# A nanobody against a bacterial endonuclease

A tryptophan sits on a strand of this bacterial endonuclease, its broad indole ring able both to pack and to donate a hydrogen bond. Nearby lie arginines and a helix bearing a phenylalanine and a leucine.

Target sequence: MSRRRKAPTGHVYLIHFQTRYRHAGHYLGFATDLEQRLDQHRAGRGARLLEVVGGAGIGWKVVRVWAGDRAFERTLKRRKKAPKRLCPICRGDTAYDDVDERGLRPPGMDGCGA

Starting nanobody: EVQLVESGGGQVETGGSLRLSCQASGSDFSKIDMAWFRQRPGKEREFVATIDYSGDITTYGSSVKGRFTISRDNAKSTVYLQMNSLKPEDTAVYYCYAYYRLRPSWGQGTQVTVSS

Structure prediction before any mutation:
């Protein structure tokens, strides 16, 4: 097929809430431009759950990132208790306060489109 | 900090196979999710495959699914890409890629050339 398009380069990311909002402790998302997507979340946009979590005064951090596409996001979401089982905080691998988001960069996205 | 070094590239005929390796150092490999990307001539880097740190969760780009297999050996701090049924369209520089402590790291790349 001469017009078949490759799935765009993207990231699946896991957010851990500092405290639970109702039953939710995590958010699992997908973005083709991770920095832009996270800026949307920090502004209270792009995800209803993160909007209400922020409105409740609950902090959150990105704690894990994978290279992948939307099919990979669906694969991770289908696993029972997936966000908790995938989360390095909940697994005891790192402490929430030790997570440093300043190092976060989207892979392969140096410069727009380059 | 994670340092990644790819190897195993080379020239192979259409229909052939190659196995790429990526050796990781400078970190706890057993906690690092790994991926392969490739850059075809004149194209942007594109996703090839991802494997989580346990080795249980994998995914593939649509153009390679069914032909390529990603795997890892945590005892050797190495991730592999088995490439079967190679086509000229698979000609590219292949890059190993990882996140560690939320910092991305890239290998230097290894050239794969598939001749018709």
């Amino acid at each position: 097929m001469s017009r078949r398009r490759k799935a765009p380069t993207g990231h699946v990311y896991l957010i851990h809430f500092q405290t639970r909002y109702r039953h939710a402790g995590h958010y699992l998302g997908f973005a083709t431009d991770l920095e832009q997507r996270l800026d949307q979340h920090r502004a209270g946009r792009g995800a209803r759950l993160l909007e209400v979590v922020g409105g409740a005064g609950i902090g959150w951090k990105v704690v894990r990132v994978w290279a992948g596409d939307r099919a990979f996001e669906r694969t991770l979401k289908r696993r029972k208790k997936a966000p908790k089982r995938l989360c390095p905080i909940c697994r005891g691998d790192t402490a929430y306060d030790d997570v440093d988001e300043r190092g976060l960069r989207p892979p392969g996205m140096d410069g727009c489109g380059a | 900090e994670v340092q990644l070094v790819e190897s195993g590239g080379g020239q192979v005929e259409t229909g052939g196979s190659l196995r790429l390796s990526c050796q990781a150092s400078g970190s706890d490999f057993s906690k690092i999710d790994m991926a392969w990307f490739r850059q075809r001539p004149g194209k942007e880097r594109e996703f090839v495959a991802t494997i989580d740190y346990s080795g249980d969760i994998t995914t593939y780009g649509s153009s390679v699914k069914g032909r390529f297999t990603i795997s890892r050996d945590n005892a050797k701090s190495t991730v592999y890409l088995q490439m079967n049924s190679l086509k000229p369209e698979d000609t590219a520089v292949y890059y190993c890629y990882a996140y560690y402590r939320l910092r991305p790291s890239w290998g230097q790349g290894t050239q794969v050339t598939v001749s018709s």

All structures and binding changes here are predicted by computation, and none is observed. Numbering is sequential along each chain, with no antibody scheme. Each round modifies the parent sequence, the best design so far.

## CDR2 and the ends of the site

In round 1, the Ile57→Leu and Arg103→Glu variant is predicted to lose binding strength against the parent sequence. In CDR2, Ile57 packs on the target's Phe72, Leu76 and Arg79, whereas leucine keeps only Arg79. In CDR3, Arg103 rests on target Gly103, and glutamate finds no steady partner. The pose also shifts. Lost hydrophobic packing may contribute, but the replacements cannot be judged separately, and neither is kept.

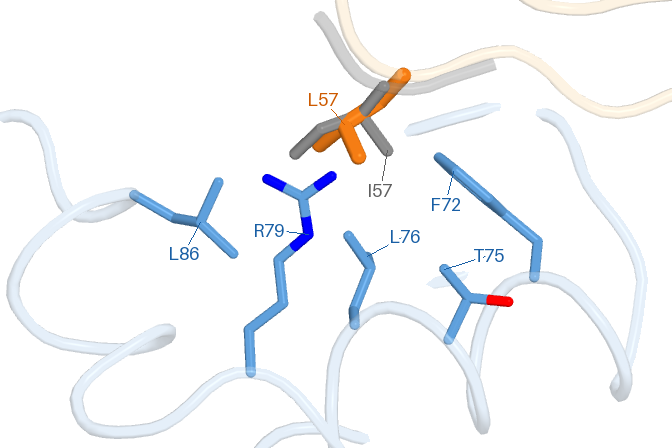
Ile57→Leu near target Phe72, Leu76 and Arg79, with the old side chain gray, the new one orange and target residues blue. The close-ups each come from a single predicted structure, whose polar contacts are dashed; some don't hold up in repeat predictions, and the text doesn't count them.

In round 2, Tyr53→Asn sends predicted affinity up. The CDR2 tyrosine packs on target Arg64 and Arg91 and hydrogen-bonds to Arg91, while asparagine simply hydrogen-bonds to Arg64. A compact polar group seems to suit this charged spot better than a ring. Asn53 enters the parent sequence.

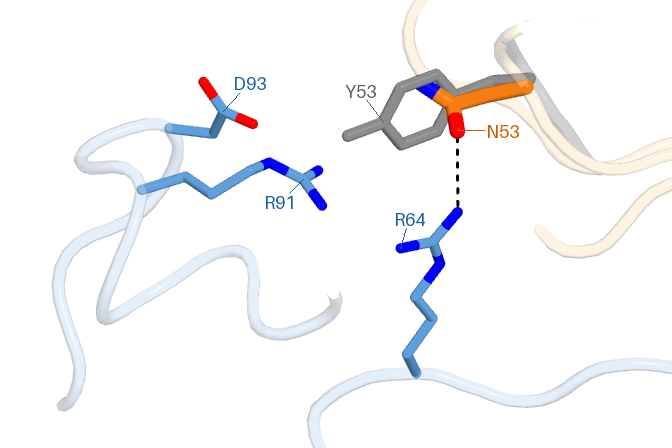
Tyr53→Asn with target Arg64, Arg91 and Asp93.

## The central strand and its neighbors

In round 3, the modelled outcome of Asp52→Trp and Leu102→Glu is a large loss of target engagement. In the parent sequence, CDR2's Asp52 only grazes target Arg64 and Trp66. CDR3's Leu102 packs on target Val62, Val63, Glu101 and Leu104, and its backbone hydrogen-bonds to that of Leu104. The variant has no reliable pose, so crowding by tryptophan and a charge among hydrophobic residues remain possible explanations only. Both are dropped.

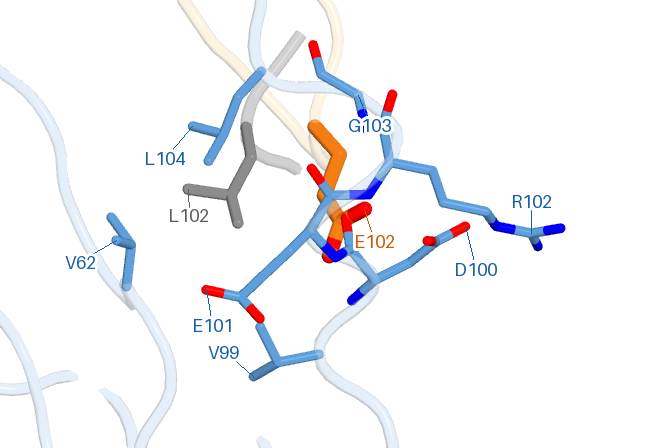
Leu102→Glu laid onto the earlier design's pose, near target Val62, Glu101 and Leu104.

In round 4, the Asp33→Ser and Thr50→Met variant is expected to bind far more weakly than the parent sequence. CDR1's Asp33 forms a salt bridge with target Arg64 and both hydrogen-bonds to and packs on Trp66. CDR2's Thr50 hydrogen-bonds to the target backbone at Ala67 and packs on Phe72. Serine lacks the charge and methionine the hydroxyl, which may explain why no trustworthy pose emerges. Neither is kept.

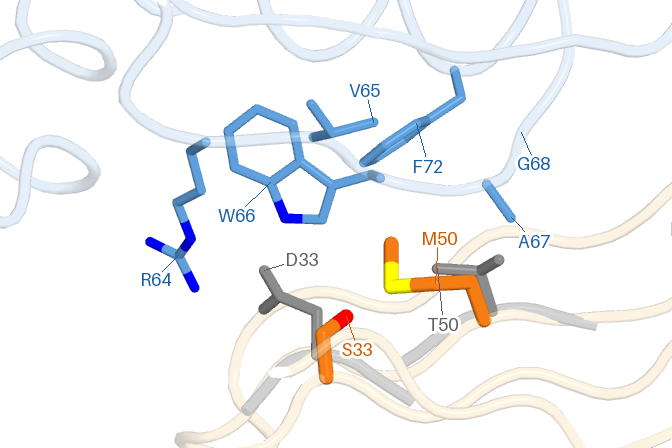
Asp33→Ser and Thr50→Met with target Arg64, Trp66, Ala67 and Phe72.

In round 5, the modelled interaction of the Asp52→Gly and Tyr99→Ile variant gains strength. Binder position 52 has little contact before or after. In CDR3, Tyr99 packs on target His11 and Val65, and isoleucine moves to Val65 and Trp66. Binder Ile57 adds packing on target Leu86, although binder Asp33 loses its hydrogen bond to Trp66. An aliphatic side chain may fit the strand well, or removing the aspartate may help. Both replacements carry forward.

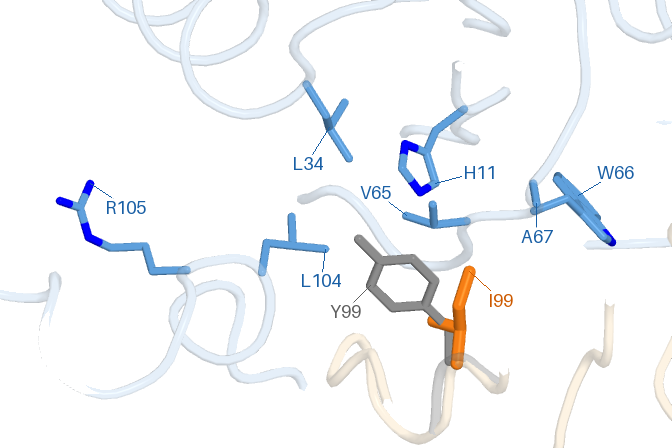
Tyr99→Ile with target His11, Val65 and Trp66.

In round 6, Tyr97→Phe with Pro104→Asn brings predicted affinity down. CDR3's Tyr97 hydrogen-bonds to target His11 and packs on His11 and Ala67; phenylalanine, lacking the hydroxyl, merely brushes Ala67. Binder Pro104 has marginal contact with target Gly103, and asparagine has none that lasts. Salt bridges appear elsewhere, but binder Leu102 loses its backbone hydrogen bond. The missing hydroxyl is a plausible, unisolated cause, and the parent sequence stands.

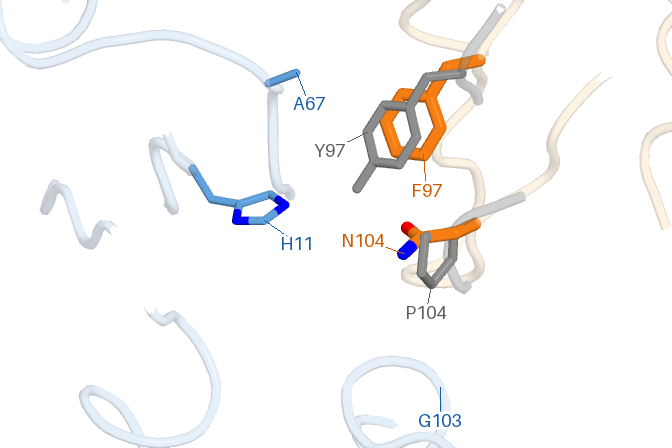
Tyr97→Phe and Pro104→Asn with target His11, Ala67 and Gly103.

## Between the strand and the helices

In round 7, the predicted outcome of Asp33→Glu and Ile57→Val is improved engagement. The longer acid keeps the salt bridge to target Arg64 and the packing on Trp66, and recovers the Trp66 hydrogen bond. Valine trades target Leu76 for Trp66 while holding Phe72 and Leu86. Binder Asp56 now bridges to target Arg64 and Arg91 and packs on Leu86, though binder Leu102 loses its backbone hydrogen bond. The pair may seat CDR2 better against the arginines, and both join the parent sequence.

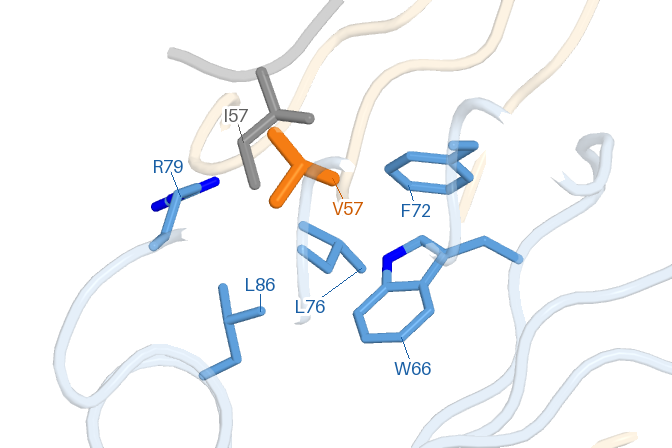
Ile57→Val with target Trp66, Phe72, Leu76 and Leu86.

In round 8, the Gly52→Phe and Ile99→Val variant is expected to bind more weakly. Where glycine hardly meets the target, phenylalanine packs on Trp66, Phe72, Leu76 and Leu86. However, binder Asp56 loses its salt bridges and packing, and the shorter valine gives up target Trp66 and only skims Val65. The new ring's packing apparently does not repay these losses. Both are discarded.

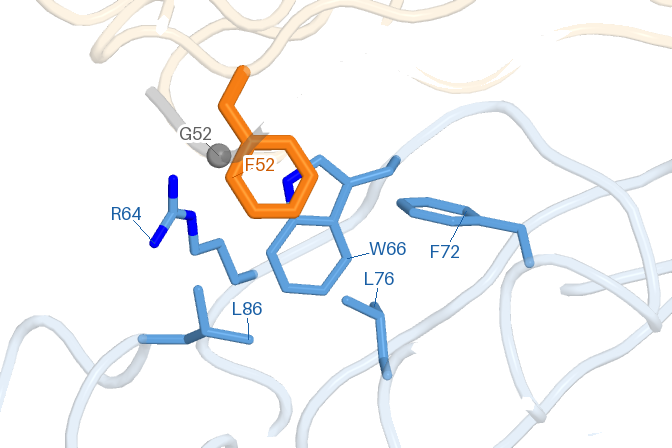
Gly52→Phe among target Arg64, Trp66, Phe72, Leu76 and Leu86.

In round 9, the Glu33→Tyr variant's predicted interaction loses a great deal of strength. The glutamate engages target Arg64 and Trp66, whereas the tyrosine variant cannot be placed with confidence. This lone replacement shows that binder position 33 matters in the prediction, probably because a bulky neutral ring cannot reproduce the salt bridge. Glu33 stays.

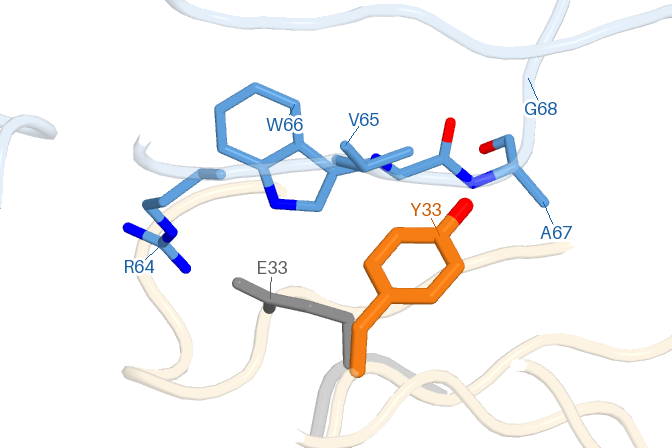
Glu33→Tyr laid onto the earlier design's pose, with target Arg64, Val65 and Trp66.

In round 10, Val57→Trp with Leu102→Val sends predicted affinity sharply down. Tryptophan keeps target Phe72 and Leu86 and reaches Leu76 and Arg79, but leaves Trp66. At binder position 102, valine loses target Leu104 and lies along Val62 through Val65, also meeting Val99 and Glu101. The pose shifts, costing binder Thr50 its Trp66 packing and Asp56 its Leu86 and Arg91 contacts. Broader contact seems not to offset a displaced center, and neither replacement is kept.

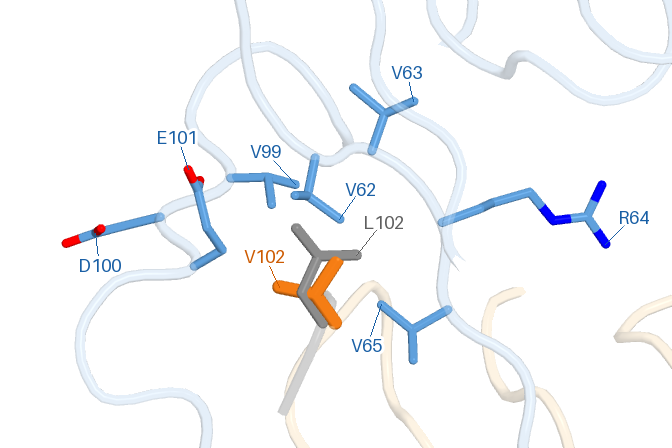
Leu102→Val with the old binder laid onto the new pose, near target Val62, Val65, Val99 and Glu101.

## The strand and the adjoining rim

In round 11, the computed outcome of Thr50→Tyr and Arg101→Tyr is a large loss of engagement. Binder Thr50 packs on target Trp66 and hydrogen-bonds to the Ala67 backbone. CDR3's Arg101 hydrogen-bonds to the backbone of target Asp98 and packs on Asp98 and Val99. No dependable pose results. A ring may be too large for the threonine's place, or the arginine may be missed beside an acidic stretch. Both are dropped.

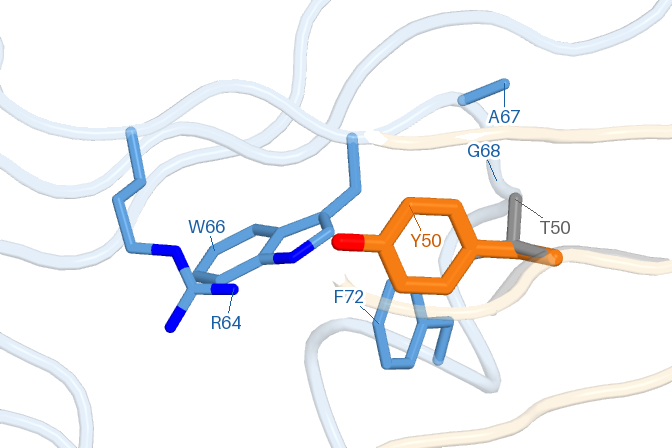
Thr50→Tyr laid onto the earlier design's pose, with target Trp66, Ala67 and Phe72.

In round 12, the Lys31→Val variant is expected to bind about on par with the parent sequence. CDR1's lysine packs on target Ala95, while valine makes no lasting contact. CDR3 contacts rearrange, with binder Arg101 gaining a salt bridge to target Asp100 and binder Leu102 losing packing. The lysine's contact appears dispensable, but with no gain, Lys31 stays.

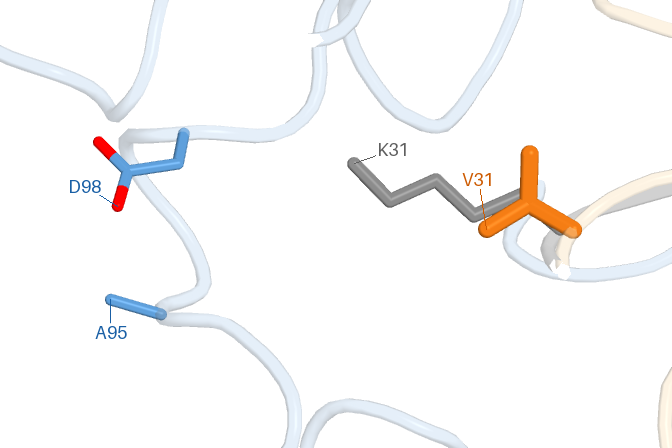
Lys31→Val with target Ala95 and Asp98.

In round 13, the modelled interaction of the Glu33→Leu and Thr59→Trp variant weakens greatly. Leucine packs on target Val65 and Trp66 but forfeits the Arg64 salt bridge and Trp66 hydrogen bond. CDR2's Thr59 packs on target Phe72; tryptophan keeps this, adds Ala71 and Thr75, and hydrogen-bonds to Asp69. Losing the acid is the likelier cause, given round 9, though the tryptophan may contribute. Neither is kept.

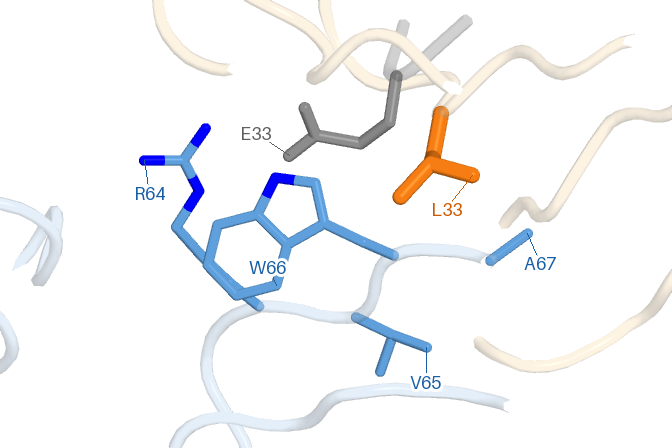
Glu33→Leu with target Arg64, Val65 and Trp66.

In round 14, Ile99→Leu leaves predicted affinity about flat. Both isomers pack on target Val65 and Trp66, and binder Arg101 gains a salt bridge to target Asp100 without evident benefit. Hydrophobic reach may matter more here than branching. The parent sequence retains Ile99.

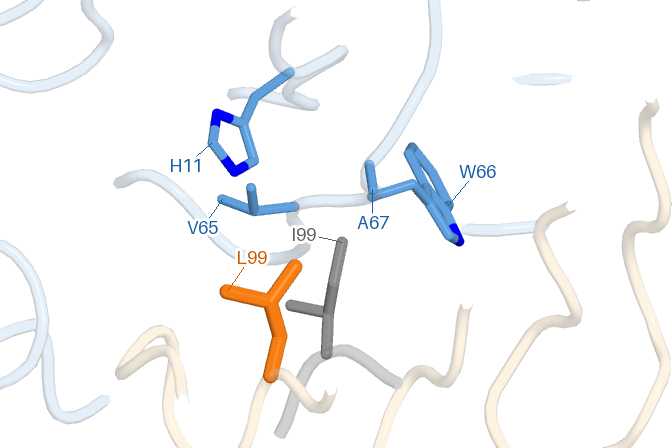
Ile99→Leu with target His11, Val65, Trp66 and Ala67.

In round 15, the predicted outcome of Tyr97→Arg and Arg101→Leu is a severe loss of engagement. In the parent sequence, Tyr97 engages target His11 and Ala67, and Arg101 holds target Asp98 and Val99. The variant's pose is too uncertain to read. Arginine may be a poor substitute for the phenol, and leucine has no polar tip for the acidic rim. Both are discarded.

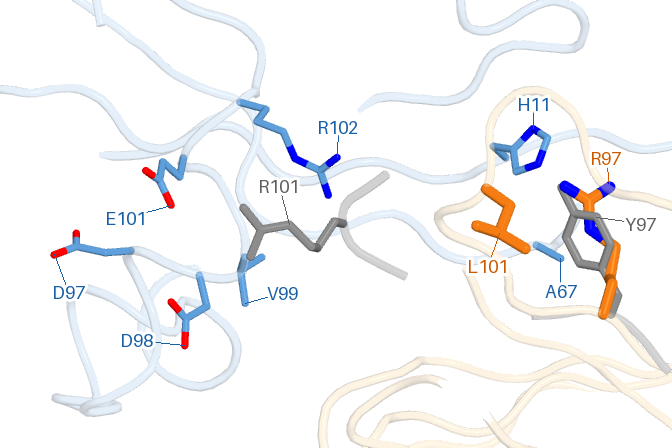
Tyr97→Arg and Arg101→Leu laid onto the earlier design's pose, with target His11, Ala67, Asp98 and Val99.

In round 16, the Glu33→Ser and Tyr97→Leu variant is expected to bind far more weakly. Serine cannot form the salt bridge to target Arg64, and leucine cannot hydrogen-bond to target His11. No credible pose is found, perhaps because both polar anchors go at once. The parent sequence is unchanged.

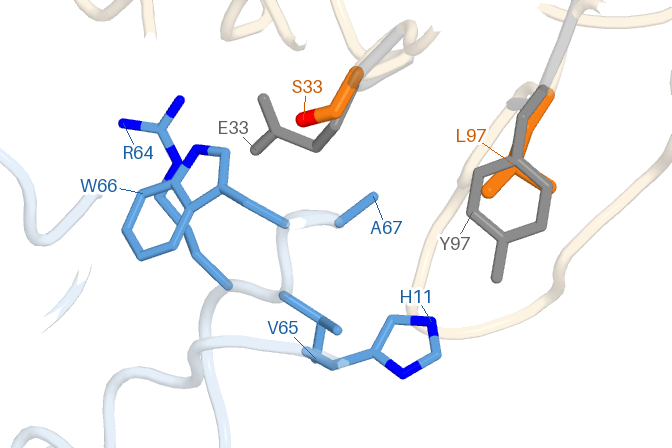
Glu33→Ser and Tyr97→Leu laid onto the earlier design's pose, with target His11, Arg64, Trp66 and Ala67.

## The whole interface

The best design comes from round 7 and carries Asp33→Glu, Asp52→Gly, Tyr53→Asn, Ile57→Val and Tyr99→Ile. It is predicted to bind far better than the starting nanobody, with a confidently modelled interface.

Final nanobody: EVQLVESGGGQVETGGSLRLSCQASGSDFSKIEMAWFRQRPGKEREFVATIGNSGDVTTYGSSVKGRFTISRDNAKSTVYLQMNSLKPEDTAVYYCYAIYRLRPSWGQGTQVTVSS

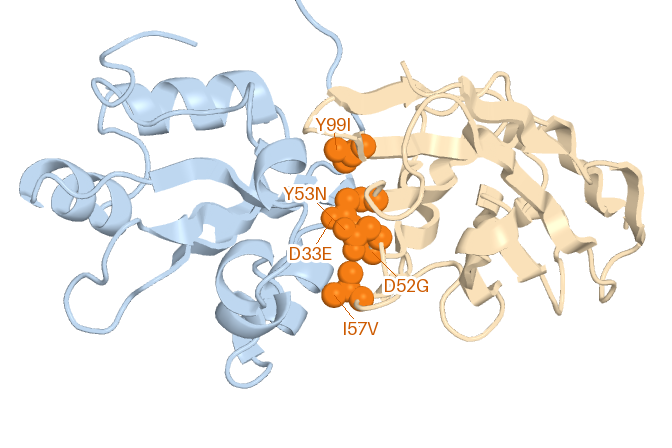
The final complex, with the target pale blue, the binder pale orange and side chains that differ from the start as orange spheres.

The predictions favor a binder centered on the target strand from Arg64 to Ala67. Target Arg64 is best met by an acid at binder position 33, supported by Asn53 and by Asp56, which also reaches Arg91. Around target Trp66, modest side chains fare best: glycine at binder position 52, valine at 57, and isoleucine or leucine at 99. The better designs also keep Thr50 on the target's Ala67 backbone, Tyr97 on His11, Arg101 on Asp98 and Leu102 on Val62 and Leu104, although none of these is tested alone.

The predictions argue against losing the acid at binder position 33 or the tyrosine at 97. Variants with large rings at 50, 52, 57 or 59 also fare worse, always alongside another replacement. Added packing appears to be a poor trade when it disturbs the polar contacts with the target's arginines.